Engineer: The target is bacterial 4-carboxymuconolactone decarboxylase: MSDEQFDKGLAMRKQVMGEDFVERAYAGVTDFTAPLQHHITRNAWGEVWQRPGLDLKTRSLVTVAMLTALGKQNELKGHLRGALNNGATLQEIQEVLLHATIYCGVPAAVEAFRSAAEVLPQTET

The starting nanobody, numbered sequentially along its chain, is: QLQLVESGGGLVQAGGSMRLSCAASRNISEFLMGWHRQAPGKQRELVAKIYVDATNYADSVKGRFTISRDNTKNTVYLQMNSLKVEDTAVYYCAAFDGRTIERYWGQGTQVTVSS

Modelled complex:
């Protein structure tokens, strides 16, 4: 019998992060990393992201803020695109990163802006 | 406990095709599934793996072999095309349960590619 929480987690992860992102994340799975991916799929995406207390856009923006604070740029790049997938605007993402200058420090926010420039659409004239 | 039974091996001419099947005794949808092979005098090597829908292949088989799964039948397949003599080996189905950190092997099926 399939694990319902795992299946719901997989669907949520694809919805938030995109099918291509999920395919790449799983393509690298090994015996060593399979427990991590099983845990993430089941518990982050199958439980926490399923909770109704915050909408998906809000969860993405909170995640962007947390990853900025932690300095986890690879994870941040995925979640910046995920925030757009969930309906966050470029302006909303910009405001989160500006807020981080105060509470995470300017160097952390500068790194996050660099990651955003790398993975988000260009809007300059 | 998970039991894996391979089938579909045998003798095939070089350039030919063959499909291996691995039937699992229960649901494998969340397992890391793979095909490994061991040629005479060689170490066992990973040939292909699949996690959910994501696939990965050894360089020596890319473009020739395809791993797939049918979760309704608890079965994993290895479609082998453009077979070479160098593909001759015992092919093993493997399952890794990321939840319990357990690895399971089938008994293997012989594939022999004649020139």
């Amino acid at each position: 019998m399939s694990d319902e929480q795992f299946d719901k987690g997989l669907a949520m992860r694809k919805q938030v992060m995109g099918e291509d992102f999920v395919e790449r994340a799983y393509a690298g799975v090994t015996d060593f990393t399979a427990p991590l991916q099983h845990h993430i799929t089941r518990n982050a995406w199958g439980e926490v992201w399923q909770r109704p207390g915050l909408d998906l856009k809000t969860r993405s923006l909170v995640t962007v803020a947390m990853l900025t604070a932690l300095g986890k740029q690879n994870e941040l790049k995925g979640h910046l695109r995920g925030a757009l997938n969930n309906g966050a605007t470029l302006q909303e993402i910009q405001e989160v990163l500006l807020h981080a200058t105060i509470y995470c420090g300017v160097p952390a926010a500068v790194e996050a802006f660099r990651s955003a420039a790398e993975v988000l659409p260009q809007t300059e004239t | 406990q998970l039991q894996l039974v391979e089938s579909g091996g045998g003798l095939v001419q070089a350039g030919g095709s063959m499909r291996l099947s691995c039937a699992a005794s229960r649901n494998i949808s969340e397992f890391l599934m793979g095909w490994h092979r061991q040629a005479p005098g060689k170490q066992r090597e990973l040939v292909a793996k699949i996690y959910v829908d994501a696939t990965n292949y050894a360089d020596s088989v890319k473009g020739r072999f395809t791993i797939s799964r049918d979760n309704t039948k608890n079965t994993v397949y290895l479609q082998m095309n453009s077979l070479k003599v160098e593909d001759t080996a015992v092919y093993y189905c493997a399952a890794f349960d990321g939840r319990t950190i357990e690895r399971y092997w089938g008994q293997g099926t012989q594939v022999t590619v004649s020139s």

Analyst: All structures and binding effects here are computed predictions, not measurements.

Engineer: Binder S29 grazes target S2, and binder G98 grazes target A34, P35 and H38. How does binding shift, if at all, with S29G and G98H?

Analyst: It is predicted to shift downward, so the start remains the parent, our running best. No reliable pose emerges to show which edit is responsible.

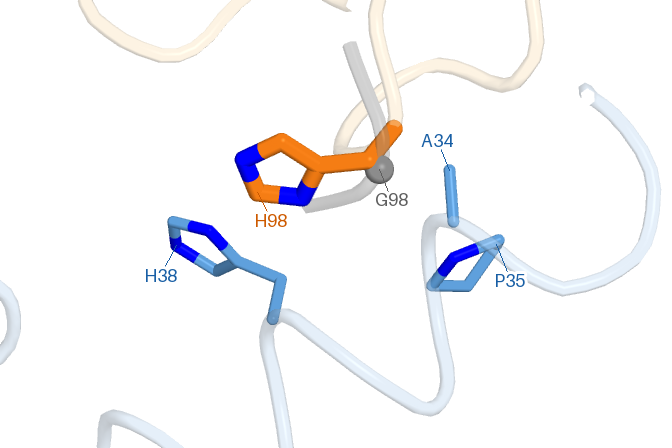
G98H beside target A34, P35 and H38, with the old side chain gray, the new orange and target residues blue. The close-ups each come from a single predicted structure, whose polar contacts are dashed; some don't hold up in repeat predictions, and the text doesn't count them.

Engineer: Binder Y51, in CDR2, rests against target Y26, V29 and Q37. Following Y51L, how does the variant compare?

Analyst: It is predicted to bind far worse. Its placement is uncertain, but leucine may lack the ring's reach and breadth.

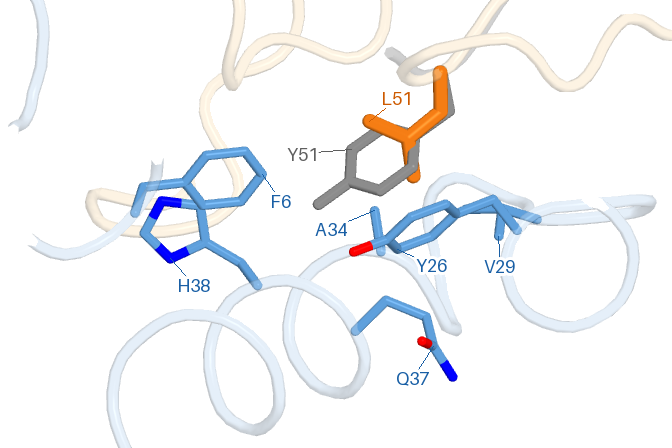
Y51L with target Y26, V29 and Q37.

Engineer: Binder V52 nestles against target F6, L10 and Y26. How would V52W change the interaction?

Analyst: It would be expected to weaken it. There is no dependable pose, though tryptophan may be too bulky for this hydrophobic patch.

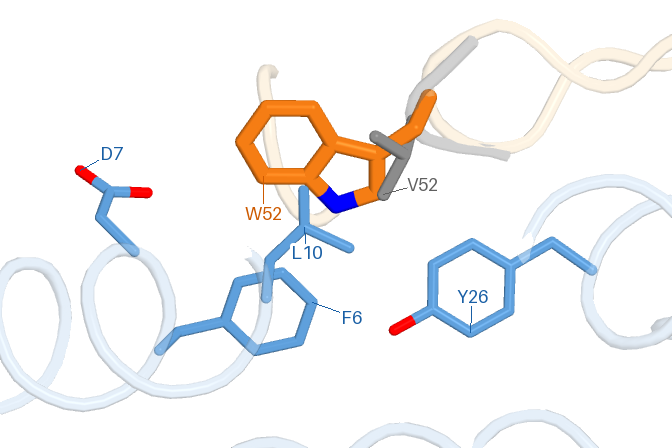
V52W with target F6, L10 and Y26.

Engineer: Binder A54 lies against E23, Y26 and A27 on a target helix. How does A54R fare?

Analyst: Far worse, in the prediction. The geometry is unresolved; plausibly arginine cannot fit where a methyl group sits.

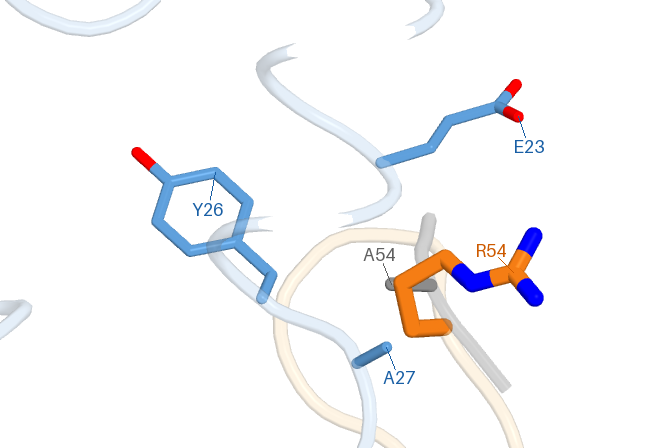
A54R with target E23, Y26 and A27.

Engineer: Binder R103, in CDR3, forms a salt bridge with target loop residue D31. Does R103K do anything to binding?

Analyst: Yes, it strengthens predicted binding, and this variant becomes the parent. Lysine keeps the bridge, so the contacts don't explain the gain.

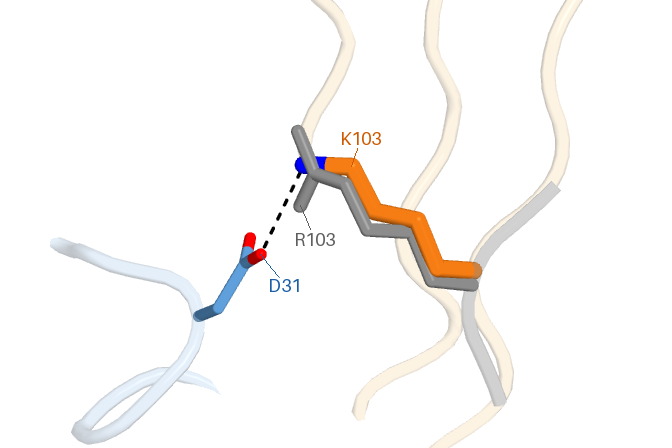
R103K with target D31.

Engineer: Binder E30 touches target D3, F6 and H38, hydrogen-bonding to H38 and the backbone of D3 despite D3's like charge. Binder G98 still skims target A34, P35 and H38. How does binding shift with E30S and G98A?

Analyst: Predicted binding shifts downward. Serine loses those bonds and only brushes target H38, while alanine meets target A34 and H38. Lost contact, crowding or both could be responsible.

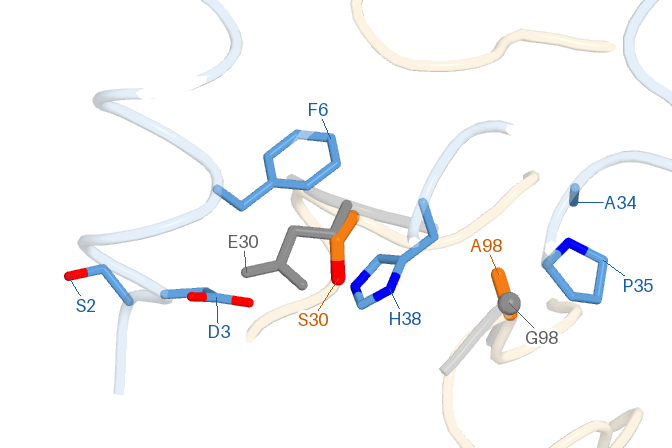
E30S and G98A with target D3, F6, A34 and H38.

Engineer: Following G98E alone, at that same lightly touching glycine, how does the binder compare?

Analyst: It is modelled as binding worse. Glutamate reaches target F6, Y26, A34, Q37 and H38, hydrogen-bonding with H38. The pose moves, bringing binder Y51 and V52 onto target E23 and pulling binder N27 off target M1 and S2. Making room apparently costs more than the new contacts repay.

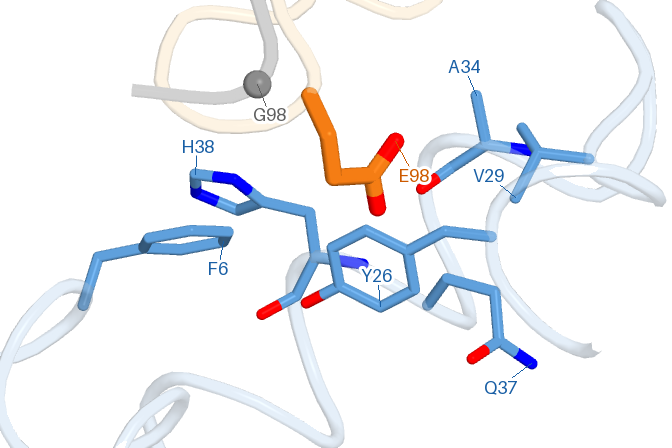
G98E with target F6, Y26, Q37 and H38, the old binder overlaid on the new pose.

Engineer: Binder V52 contacts target F6, L10 and Y26, and binder R99 leans on target H38. How would V52F with R99E change the interaction?

Analyst: They are predicted to weaken it. Both positions keep their partners, but binder E30 loses its packing against target H38. The larger ring or the charge reversal could be the cause.

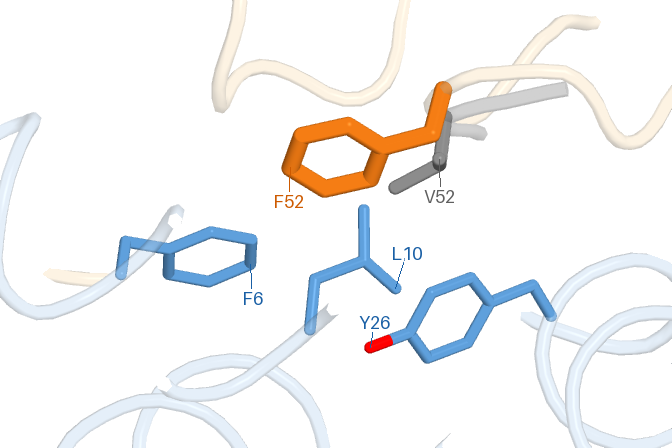
V52F with target F6, L10 and Y26.

Engineer: Binder I101 sits against target P35. How does I101E fare?

Analyst: About equally, by prediction, so the parent stays. Glutamate still touches target P35, suggesting that this contact doesn't require a hydrophobic residue.

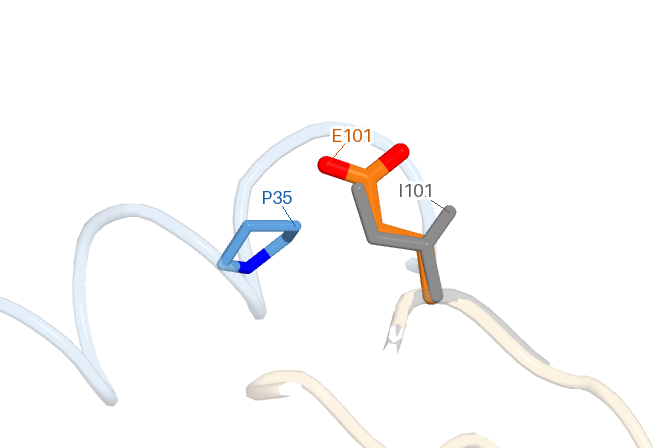
I101E with target P35.

Engineer: Binder E30 retains its contacts with target D3, F6 and H38 in the parent. Does E30T do anything?

Analyst: Yes, it strengthens computed binding and is carried forward. Threonine touches only target F6, and binder N27 loses target S2. Relieving repulsion from target D3 while keeping the aromatic contact probably outweighs the lost hydrogen bonds.

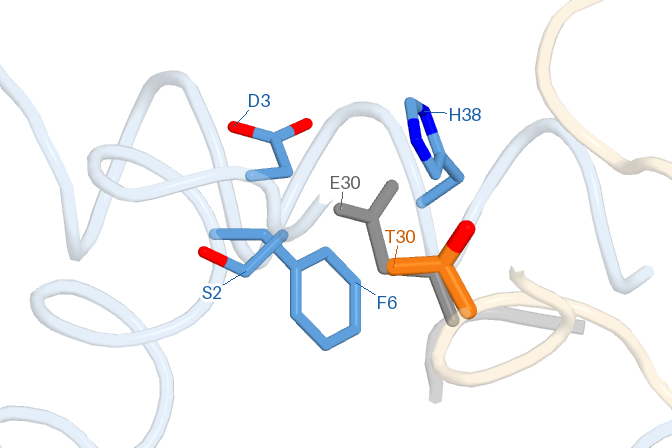
E30T with target S2, D3, F6 and H38.

Engineer: Binder R99 and I101 touch target H38 and P35, respectively. How does binding shift with R99Q and I101E together?

Analyst: It shifts upward in the prediction, and both edits join the parent. The partners are unchanged, leaving the reason unclear. I101E was neutral on an earlier parent, which hints at glutamine or the combination, but no variant isolates R99Q.

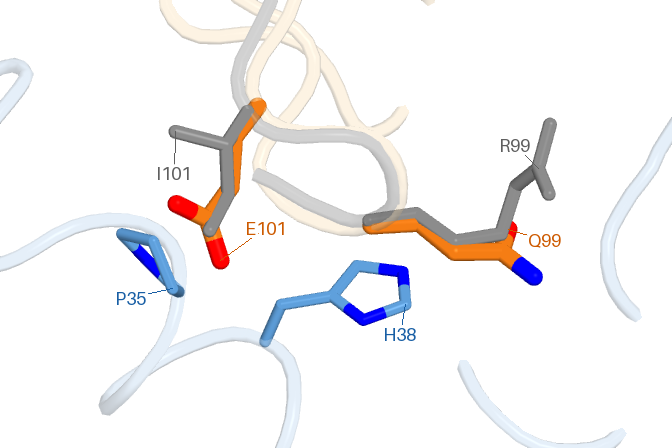
R99Q and I101E with target P35 and H38.

Engineer: Binder T30 rests on target F6. Following T30M, how does the variant compare?

Analyst: It is expected to bind worse. Methionine keeps target F6 and extends to D3 and H38. A long nonpolar chain may suit those polar neighbours poorly.

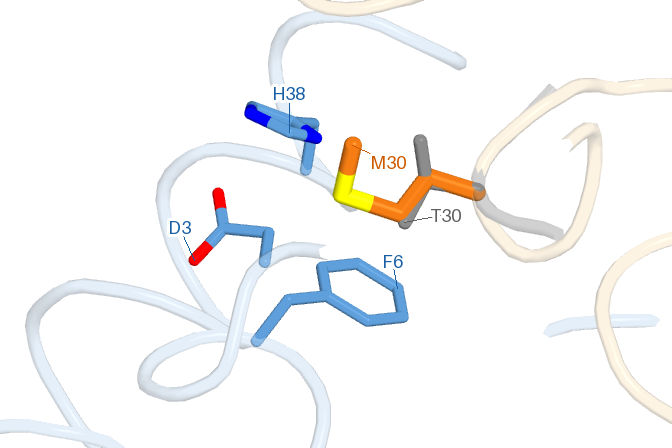
T30M with target D3, F6 and H38.

Engineer: Binder K49 hydrogen-bonds to the backbone of target loop residue V29. How would K49I change the interaction?

Analyst: It would weaken it, according to the prediction. Isoleucine hardly reaches target V29, and its side chain cannot donate a hydrogen bond, which likely explains the loss.

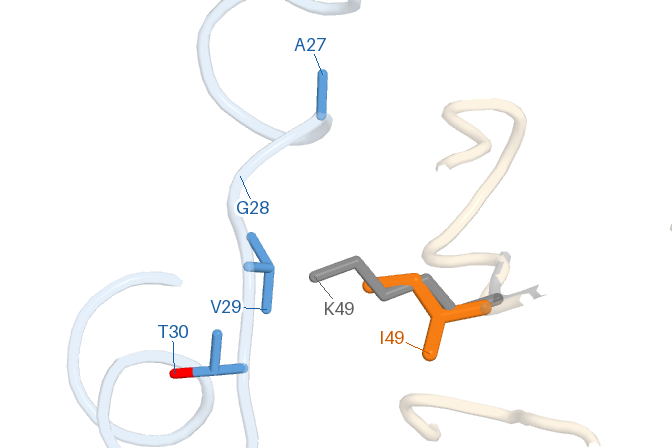
K49I with target A27, G28, V29 and T30.

Engineer: Binder G98 remains just within reach of target A34, P35 and H38. How does G98T fare?

Analyst: It is predicted to fare far worse. Threonine presses against target A34 and H38, while binder Y51 loses target Q37 and binder F96 loses target A34. The branched side chain seems to wedge other contacts apart.

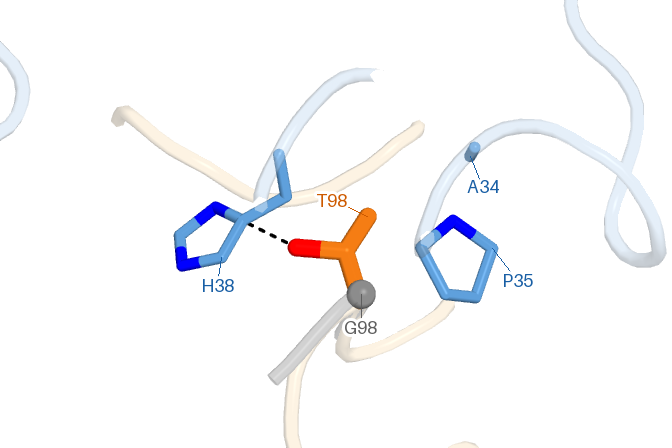
G98T with target A34, P35 and H38.

Engineer: Binder D53 makes a salt bridge with target K14. Does D53P affect binding at all?

Analyst: Yes, it weakens modelled binding. Proline touches target Y26 but gives up the charge pair, and it may also constrain CDR2 unfavourably.

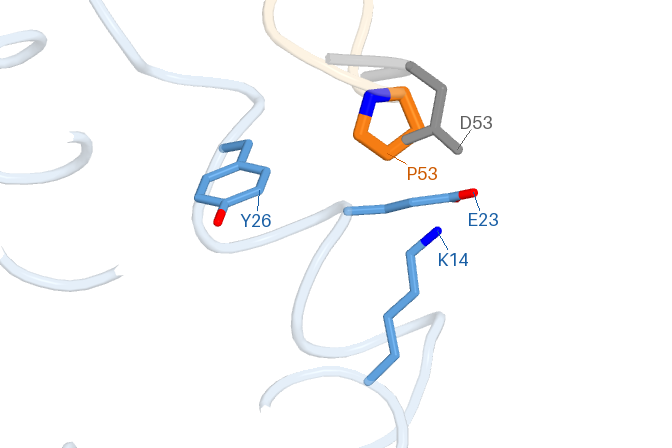
D53P with target K14, E23 and Y26.

Engineer: Binder T55 has only glancing contact with target A27. How does binding shift with T55W?

Analyst: Predicted binding doesn't appreciably shift, so the parent keeps threonine. Tryptophan also just skims target A27, suggesting that its bulk stays outside the interface.

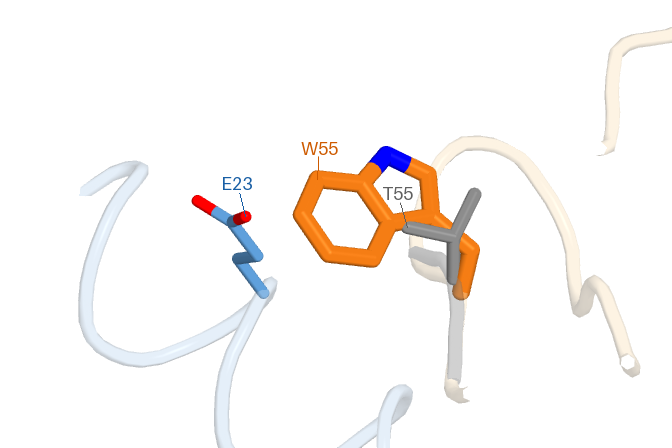
T55W with target E23.

Engineer: Binder Y51 still lies against target Y26, V29 and Q37. Following Y51M, how does the binder compare?

Analyst: It is predicted to bind worse. Methionine keeps target Y26 and V29 but trades Q37 for F6, and binder D53 loses its bridge to target K14. Taken with Y51L, this suggests that tyrosine's shape helps seat CDR2.

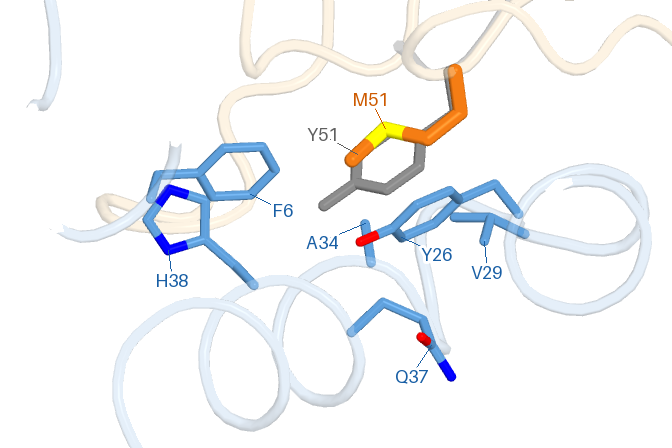
Y51M with target F6, Y26, V29 and Q37.

Engineer: Which design is best overall?

Analyst: The one carrying E30T, R99Q, I101E and R103K, which is predicted to bind far better than the start and has a confidently modelled interface: QLQLVESGGGLVQAGGSMRLSCAASRNISTFLMGWHRQAPGKQRELVAKIYVDATNYADSVKGRFTISRDNTKNTVYLQMNSLKVEDTAVYYCAAFDGQTEEKYWGQGTQVTVSS

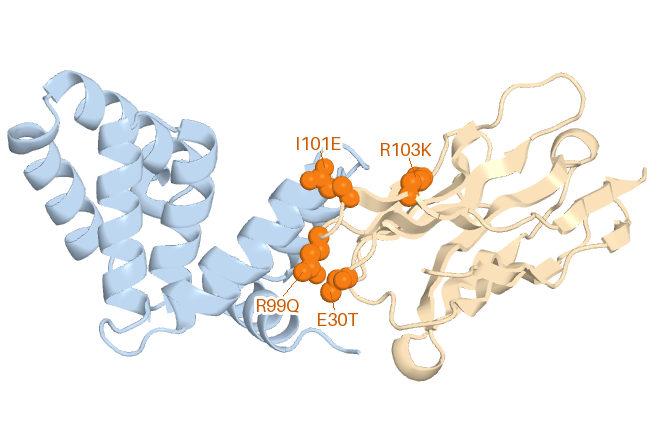
The final complex, with the target pale blue, the binder pale orange and side chains that differ from the start as orange spheres.

Engineer: What does this target want from a binder?

Analyst: The predictions favor a closely fitted CDR2: tyrosine at 51 against target Y26, V29 and Q37, compact valine at 52 against target F6, L10 and Y26, and small alanine at 54 against the helix. Binder L32 on target V29 and T30, and binder F96 on target D31, A34 and P35, extend the packing, though no variant tests them.

Around that core, they favor a donor at binder 49 for the backbone of target V29, an acid at 53 for target K14, and lysine at 103 for target D31. Short, neutral threonine suits binder 30 beside target F6, while binder Q99 and E101 together suit target H38 and P35.

They disfavor bulk at binder 52 and 54, long side chains at 30, and removing the polar partners at 49 and 53. Binder 98 is best left as glycine, since every variant replacing it is predicted to bind worse, even when it gains contacts.